User: The target is a DUF4158 domain-containing protein from Pseudomonadota.

Target sequence: MKRNWKKEELEQQWTVFALEQELLKGRTGPTRLGFAVLMKFFQVEGRFPETSREVPKEVVRFIADQLGLSHKAWREYPWGKRTSTYHRDEIREFFGYRGF

Starting minibinder: MDIKEFVKRFKNKEDVIKAYRIARRLIREHYNEDVPTEELKFGLKLYREIAYIYKDEYIEEFKEFIKEQ

Computed backbone of the complex, before any changes:
Amino acid sequence: MKRNWKKEELEQQWTVFALEQELLKGRTGPTRLGFAVLMKFFQVEGRFPETSREVPKEVVRFIADQLGLSHKAWREYPWGKRTSTYHRDEIREFFGYRGF
Amino acid sequence: MDIKEFVKRFKNKEDVIKAYRIARRLIREHYNEDVPTEELKFGLKLYREIAYIYKDEYIEEFKEFIKEQ
Repeated sequence: MKRNWKKEELEQQWTVFALEQELLKGRTGPTRLGFAVLMKFFQVEGRFPETSREVPKEVVRFIADQLGLSHKAWREYPWGKRTSTYHRDEIREFFGYRGF
Repeated sequence: MDIKEFVKRFKNKEDVIKAYRIARRLIREHYNEDVPTEELKFGLKLYREIAYIYKDEYIEEFKEFIKEQ
């Protein structure tokens, strides 16, 4: 993953689109930020992050700002099994993936 | 071809919706848990360029097509 992003690059690659905001409805705080981060990371890399630290801080800040959230909520995202597994499944379904 | 320049050439709603469908099909057909394919990356980039350039203009039409897929 690219580690440093210019402002123009952040806007081009990491903007949360209105269609994607629809997927965020009903989510709050860490789950809202975490879902958005996973969703945009998937779009940039074609895969999910292996660890939370793989996502650069400036990317997390850029996404959080768009959602009106503190980037610190990323620390509270349950980078675990159940919640993030469900989020990854939902992201795959949004992009049309059916089954394994 | 530069995806950004390609997307800028669309003239109407039908072209934009067709391009969203192409992007979604590429992503669906080429997703691989092990290694991102070039086709998957192209589909994802096409989706982002369309969404970035046209923003909210055709969101309701695209939502209907997503539900049908």

Advisor: Every structure and effect described here comes from computational prediction, not measurement.

User: Is binding impaired by the first trial's binder substitutions, R24H+L40F?

Advisor: No, predicted binding is preserved, and the starting design remains the baseline. His24 loses Arg24's hydrogen bond to the target's Phe94 backbone and its contact with Phe95. The larger Phe40 adds target Phe42 to its Gly46 contact, possibly compensating.

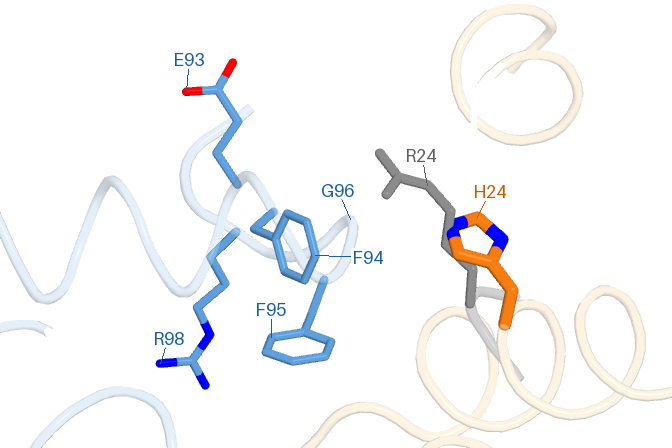
R24H near target Phe94 and Phe95, with the old side chain gray, the new one orange and target residues blue. In every panel, a dashed line is a polar contact in that particular model; the text counts only contacts that most of the models share.

User: Does P36F+Y52F gain affinity?

Advisor: No, predicted affinity falls sharply. The baseline rests Pro36 against target Gly46, and Tyr52 against target Gln12 and Phe17. The variant cannot be placed reliably, so neither substitution can be singled out.

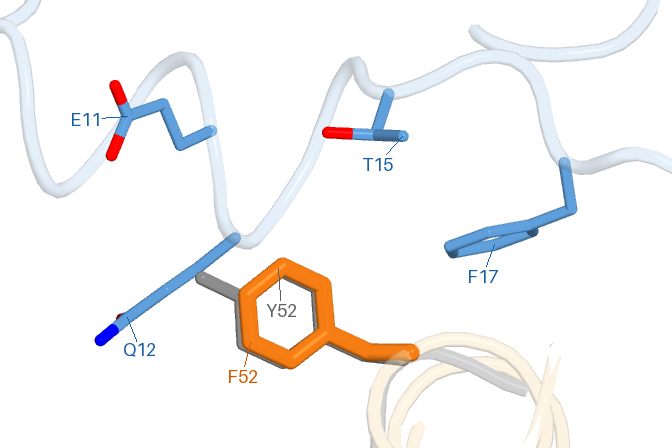
Y52F near target Gln12 and Phe17.

User: In what direction, if any, would R24K+I27D move binding?

Advisor: Steeply downward, with no dependable arrangement predicted. Lys24 keeps the positive charge, but Asp27 puts a carboxylate where isoleucine meets target Phe95, probably a poor match for that ring.

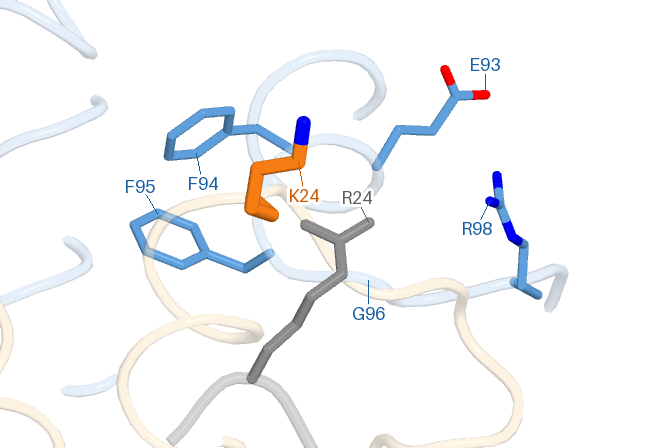
R24K near target Phe94 and Phe95.

User: Is binding impaired by L44P+A51F?

Advisor: Yes, severely in the prediction, which finds no convincing fit. Binder Leu44 normally touches target Phe42, Gln43 and Phe95, while binder Ala51 meets target Phe17. Proline may disrupt the third helix, and phenylalanine may crowd the interface.

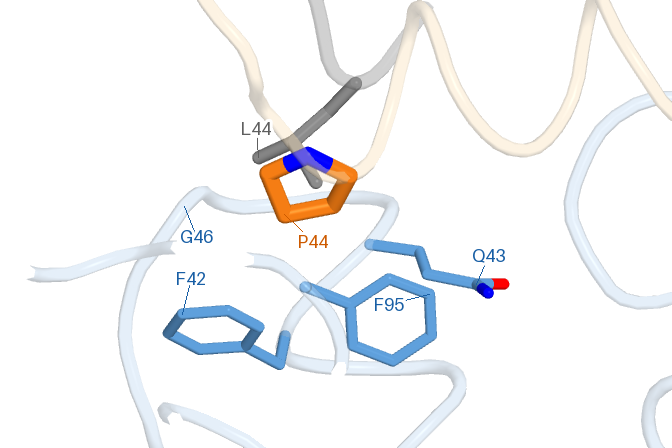
L44P near target Phe42, Gln43 and Phe95.

User: Is E49N+Y52N a gain-of-affinity pair?

Advisor: No, it reduces predicted affinity. Asn49 loses glutamate's hydrogen bond to target Gln12, and Asn52 reaches target Phe17 but no longer Gln12. The shorter side chains seem to leave that edge uncovered.

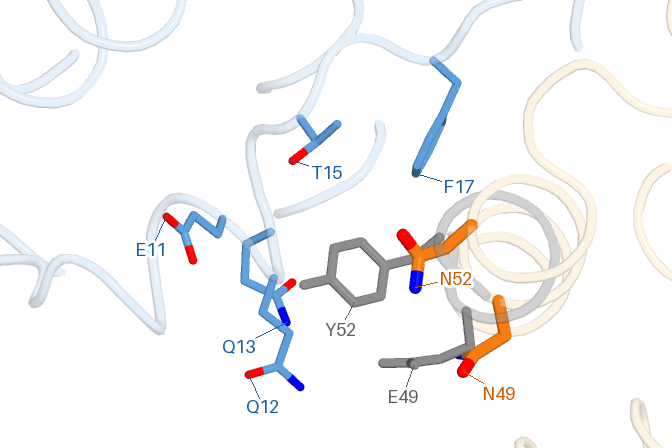
E49N and Y52N near target Gln12 and Phe17.

User: Which way would R24K+L44I move binding?

Advisor: Downward, as modelled. Lys24 still bonds to the target's Phe94 backbone and adds Gly99. Ile44 keeps target Gln43 but loses Phe42 and Phe95, suggesting that leucine's shape fits better, though Lys24 may share the blame.

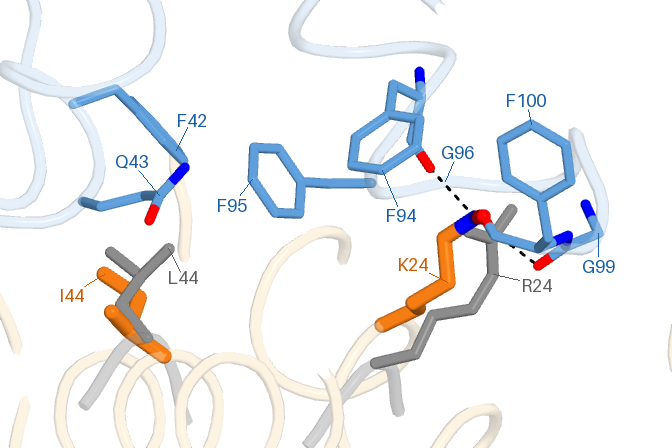
R24K and L44I near target Phe42, Gln43, Phe94 and Phe95.

User: Does Y31Q+Y47E impair binding?

Advisor: Yes, the predicted loss is large, and the binder's placement becomes uncertain. Two binder rings disappear: Tyr31, which contacts target Phe42, Arg92 and Tyr97, and Tyr47, which contacts target Phe17, Gln43 and Phe95. Glu47 might also repel target Glu20, the tyrosine's hydrogen-bond partner.

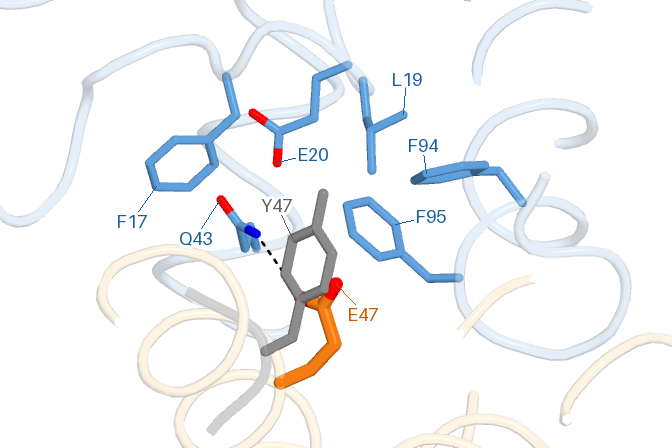
Y47E near target Phe17, Glu20 and Phe95.

User: Does R24K+I66T raise affinity?

Advisor: No, computed affinity drops. Lys24 retains arginine's contacts with target Phe94 and Phe95, and Thr66 settles against that same Phe94, which isoleucine only grazes. These contacts do not explain the decline.

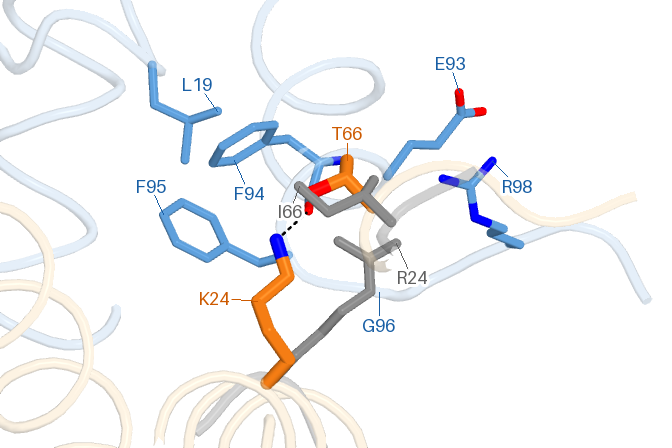
R24K and I66T near target Leu19, Phe94 and Phe95.

User: Where would P36E+L44A take binding?

Advisor: Far downward, with no trustworthy complex predicted. Ala44 is probably too short to span target Phe42, Gln43 and Phe95, while Glu36 replaces a rigid loop residue beside target Gly46 with a flexible, charged one.

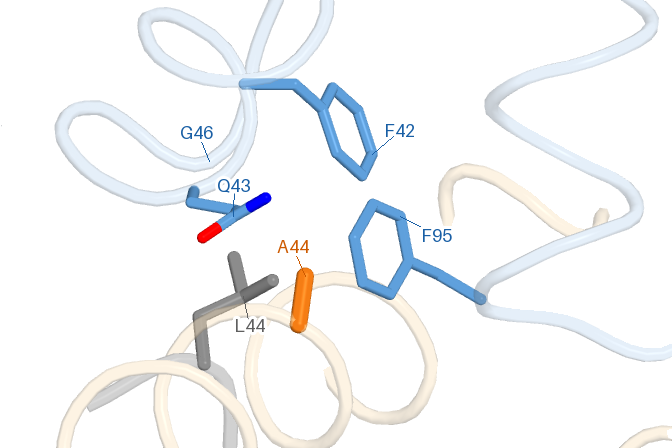
L44A near target Phe42, Gln43 and Phe95.

User: Is binding impaired by P36Y+Y52F?

Advisor: Yes, predicted binding suffers greatly, and the new contacts are unclear. As with P36F+Y52F, a bulky ring may not suit the spot beside target Gly46, but both trials also remove binder Tyr52's hydroxyl.

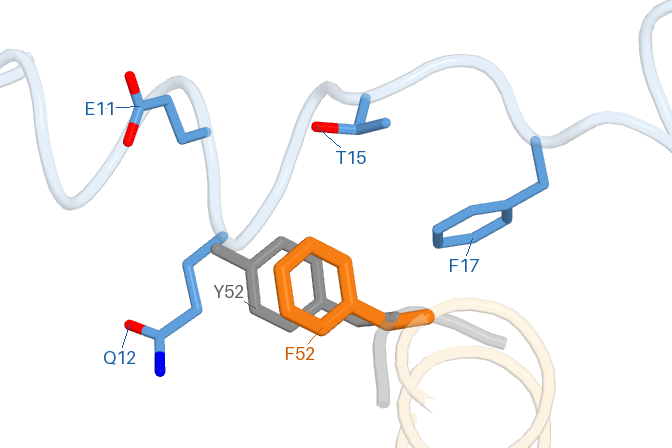
Y52F near target Glu11, Gln12 and Phe17.

User: Is R48N+Y52E a gain-of-affinity pair?

Advisor: No, expected affinity plunges, leaving no reliable binding geometry. Binder Arg48 normally hydrogen-bonds to target Gln13 and the Gln43 backbone, and joins binder Tyr52 against target Phe17. The shorter replacements probably cannot sustain that network.

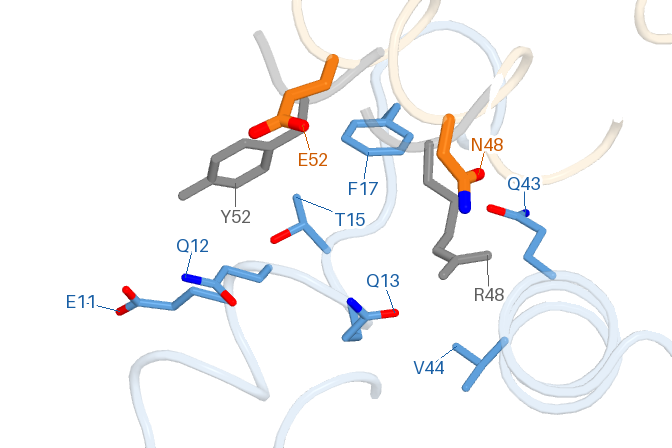
R48N and Y52E near target Gln13, Phe17 and Gln43.

User: In what direction would R28K+R48Q move binding?

Advisor: Downward, by prediction. Gln48 bonds to the target's Gln12 and Gln13 backbones but gives up Phe17 and the Gln43 backbone bond. Lys28 stays on target Gly96, close to the target's Arg98, which may repel it.

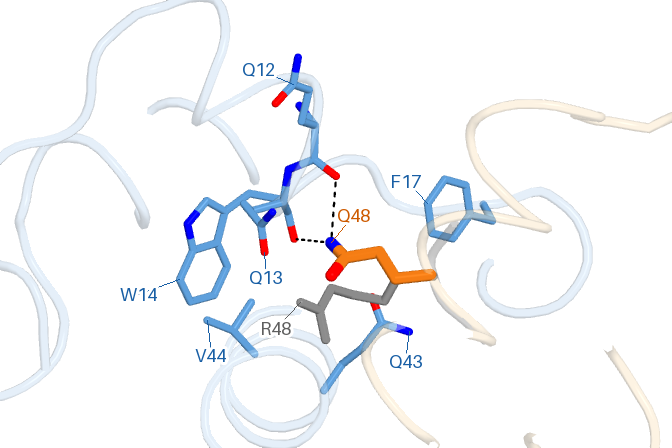
R48Q near target Gln12, Gln13 and Gln43.

User: Does E49D+D56I impair binding?

Advisor: No, modelled binding holds, and the baseline stands. Asp49 loses the bond to target Gln12, and Ile56 loses a marginal contact with target Ala18. That bond looks dispensable, which points tentatively to Y52N in the earlier E49N+Y52N loss.

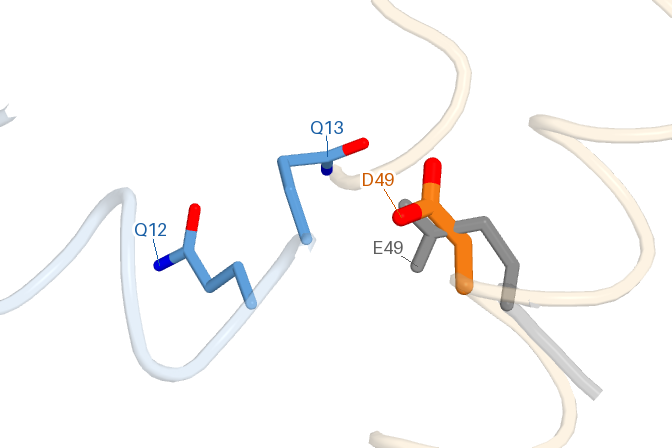
E49D near target Gln12 and Gln13.

User: Does R28I+Y52S gain affinity?

Advisor: No, it lowers predicted affinity. Ile28 still touches target Gly96, whereas Ser52 keeps target Phe17 but loses Gln12. This echoes Asn52 and suggests that small side chains cover too little here.

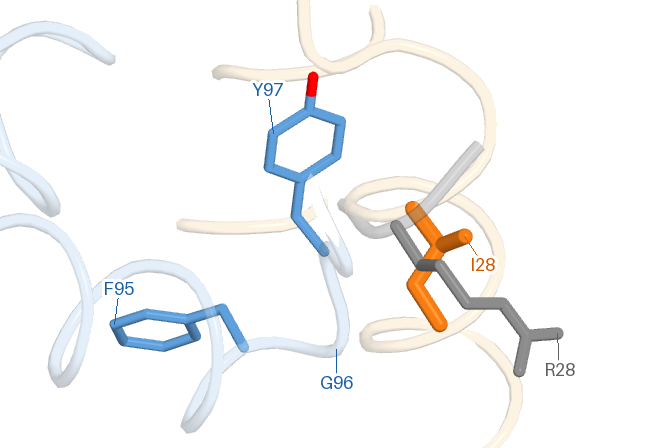
R28I near target Gly96.

User: Which way would R28I+R48T move binding?

Advisor: Downward, as computed. Ile28 keeps the contact with target Gly96, but Thr48 touches only target Phe17, losing arginine's hydrogen bonds to target Gln13 and the Gln43 backbone. Threonine probably lacks the reach, although Ile28 may also contribute.

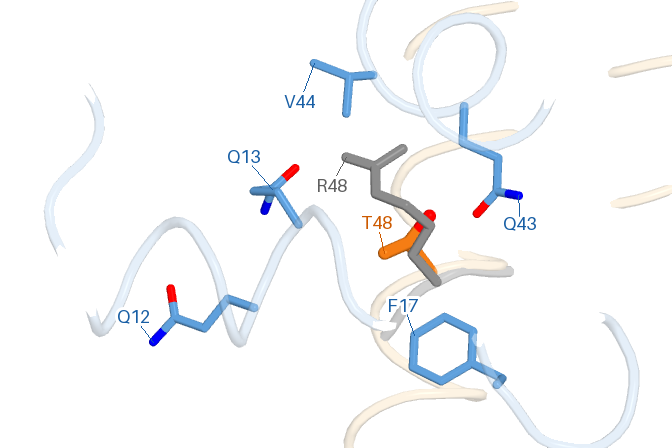
R48T near target Gln13, Phe17 and Gln43.

User: Is binding impaired by R9S+K55E?

Advisor: Not at all; predicted binding is greatly enhanced, and both substitutions enter the baseline. Lys55, in the third helix, has no lasting contact, but Glu55 lies against target Phe17, Ala18 and Leu19 and hydrogen-bonds to the backbone of the last two. A carboxylate suits the exposed amide groups at the start of a helix, which plausibly explains the gain. Binder position 9 stays off the target either way, though its effect is not isolated.

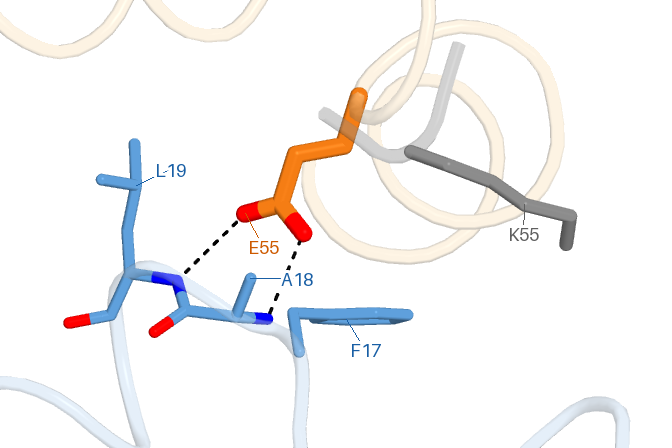
K55E near target Phe17, Ala18 and Leu19.

User: Is R28K+I59L a gain-of-affinity pair?

Advisor: No, predicted affinity is about unchanged, so neither is kept. Lys28 meets target Gly96 as arginine does, and Leu59 takes over isoleucine's contact with target Leu19. Both preserve the side chain's character, and the tolerance of Lys28 hints that R48Q drives the earlier R28K+R48Q loss.

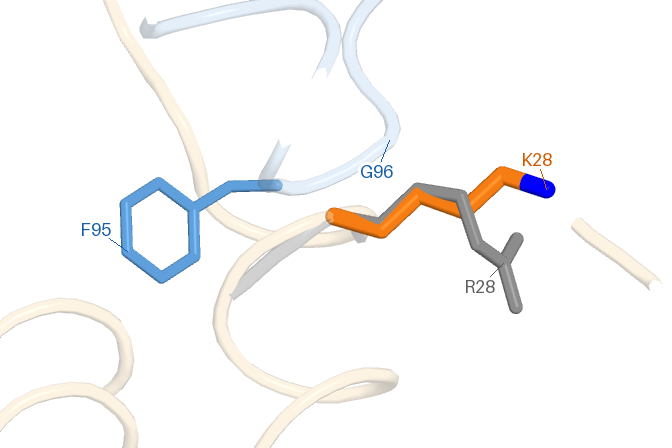
R28K near target Phe95 and Gly96.

User: In what direction, if any, would Y31I+N32G move binding?

Advisor: Upward in the prediction, and both loop substitutions join the baseline. Ile31 keeps tyrosine's contacts with target Phe42, Arg92 and Tyr97, minus the hydrogen bond to Arg92, and Gly32 gives up a faint contact with target Gly46. Binder Arg24 and Leu44 also regain target Phe95. A smaller hydrophobic residue beside a flexible glycine may let this region settle closer, but neither can be credited alone.

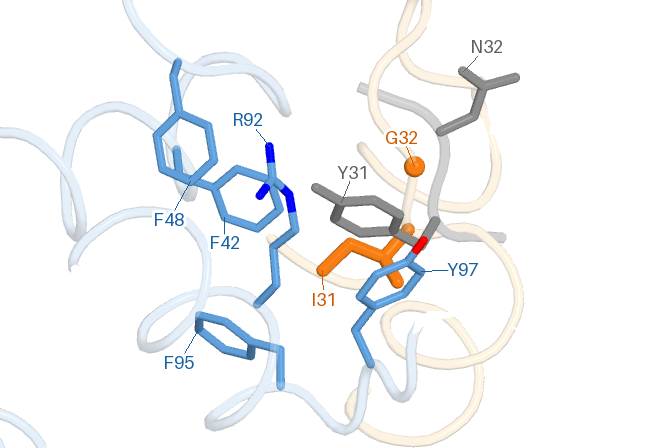
Y31I and N32G near target Phe42, Arg92 and Tyr97.

User: Does Y54F+Q69N impair binding?

Advisor: Yes, modelled binding weakens greatly, and the baseline stands. Neither ring at position 54 holds a target contact, and the terminal residue merely shifts from brushing target Gly96 to brushing Arg98. Elsewhere, binder Arg24 loses target Phe94 and Phe95, and binder Ile31 trades target Tyr97 for Phe95 and Gly96. The effect may be indirect, since the substituted residues' own contacts do not explain it.

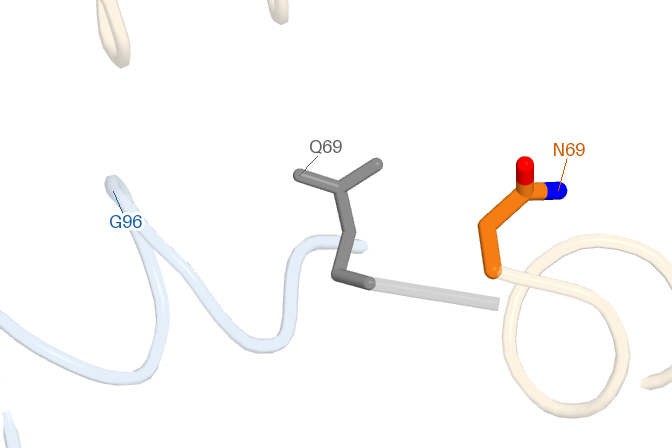
Q69N near target Gly96.

User: Which design is best overall?

Advisor: The one carrying R9S+Y31I+N32G+K55E, which is predicted to bind far better than the start and has a confidently modelled interface.

Final sequence: MDIKEFVKSFKNKEDVIKAYRIARRLIREHIGEDVPTEELKFGLKLYREIAYIYEDEYIEEFKEFIKEQ

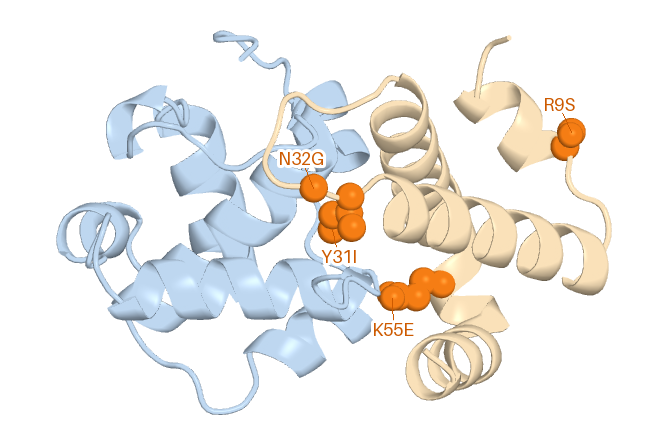
The final complex, with the target pale blue, the binder pale orange and the side chains that differ from the start as orange spheres.

User: What does this target want from a binder?

Advisor: The predictions favor an interface carried mainly by the binder's third helix. That means leucine at 44 against target Phe42 and Phe95, tyrosines at 47 and 52 around target Phe17, and a long hydrogen-bond donor, arginine, at 48 to reach target Gln13 and Gln43. Glutamate at 55, accepting backbone hydrogen bonds from target Ala18 and Leu19, accompanies the largest predicted gain. In the second helix and the following loop, they favor Arg24 and Ile27 against target Phe95, hydrophobic Ile31 paired with Gly32, and Pro36 beside target Gly46.

Because substitutions come in pairs, the cautions are inferences. The predictions argue against shortening binder positions 44, 48 or 52, placing acids at 27 or 47, putting proline in the third helix, and introducing an aromatic ring or an acid at 36.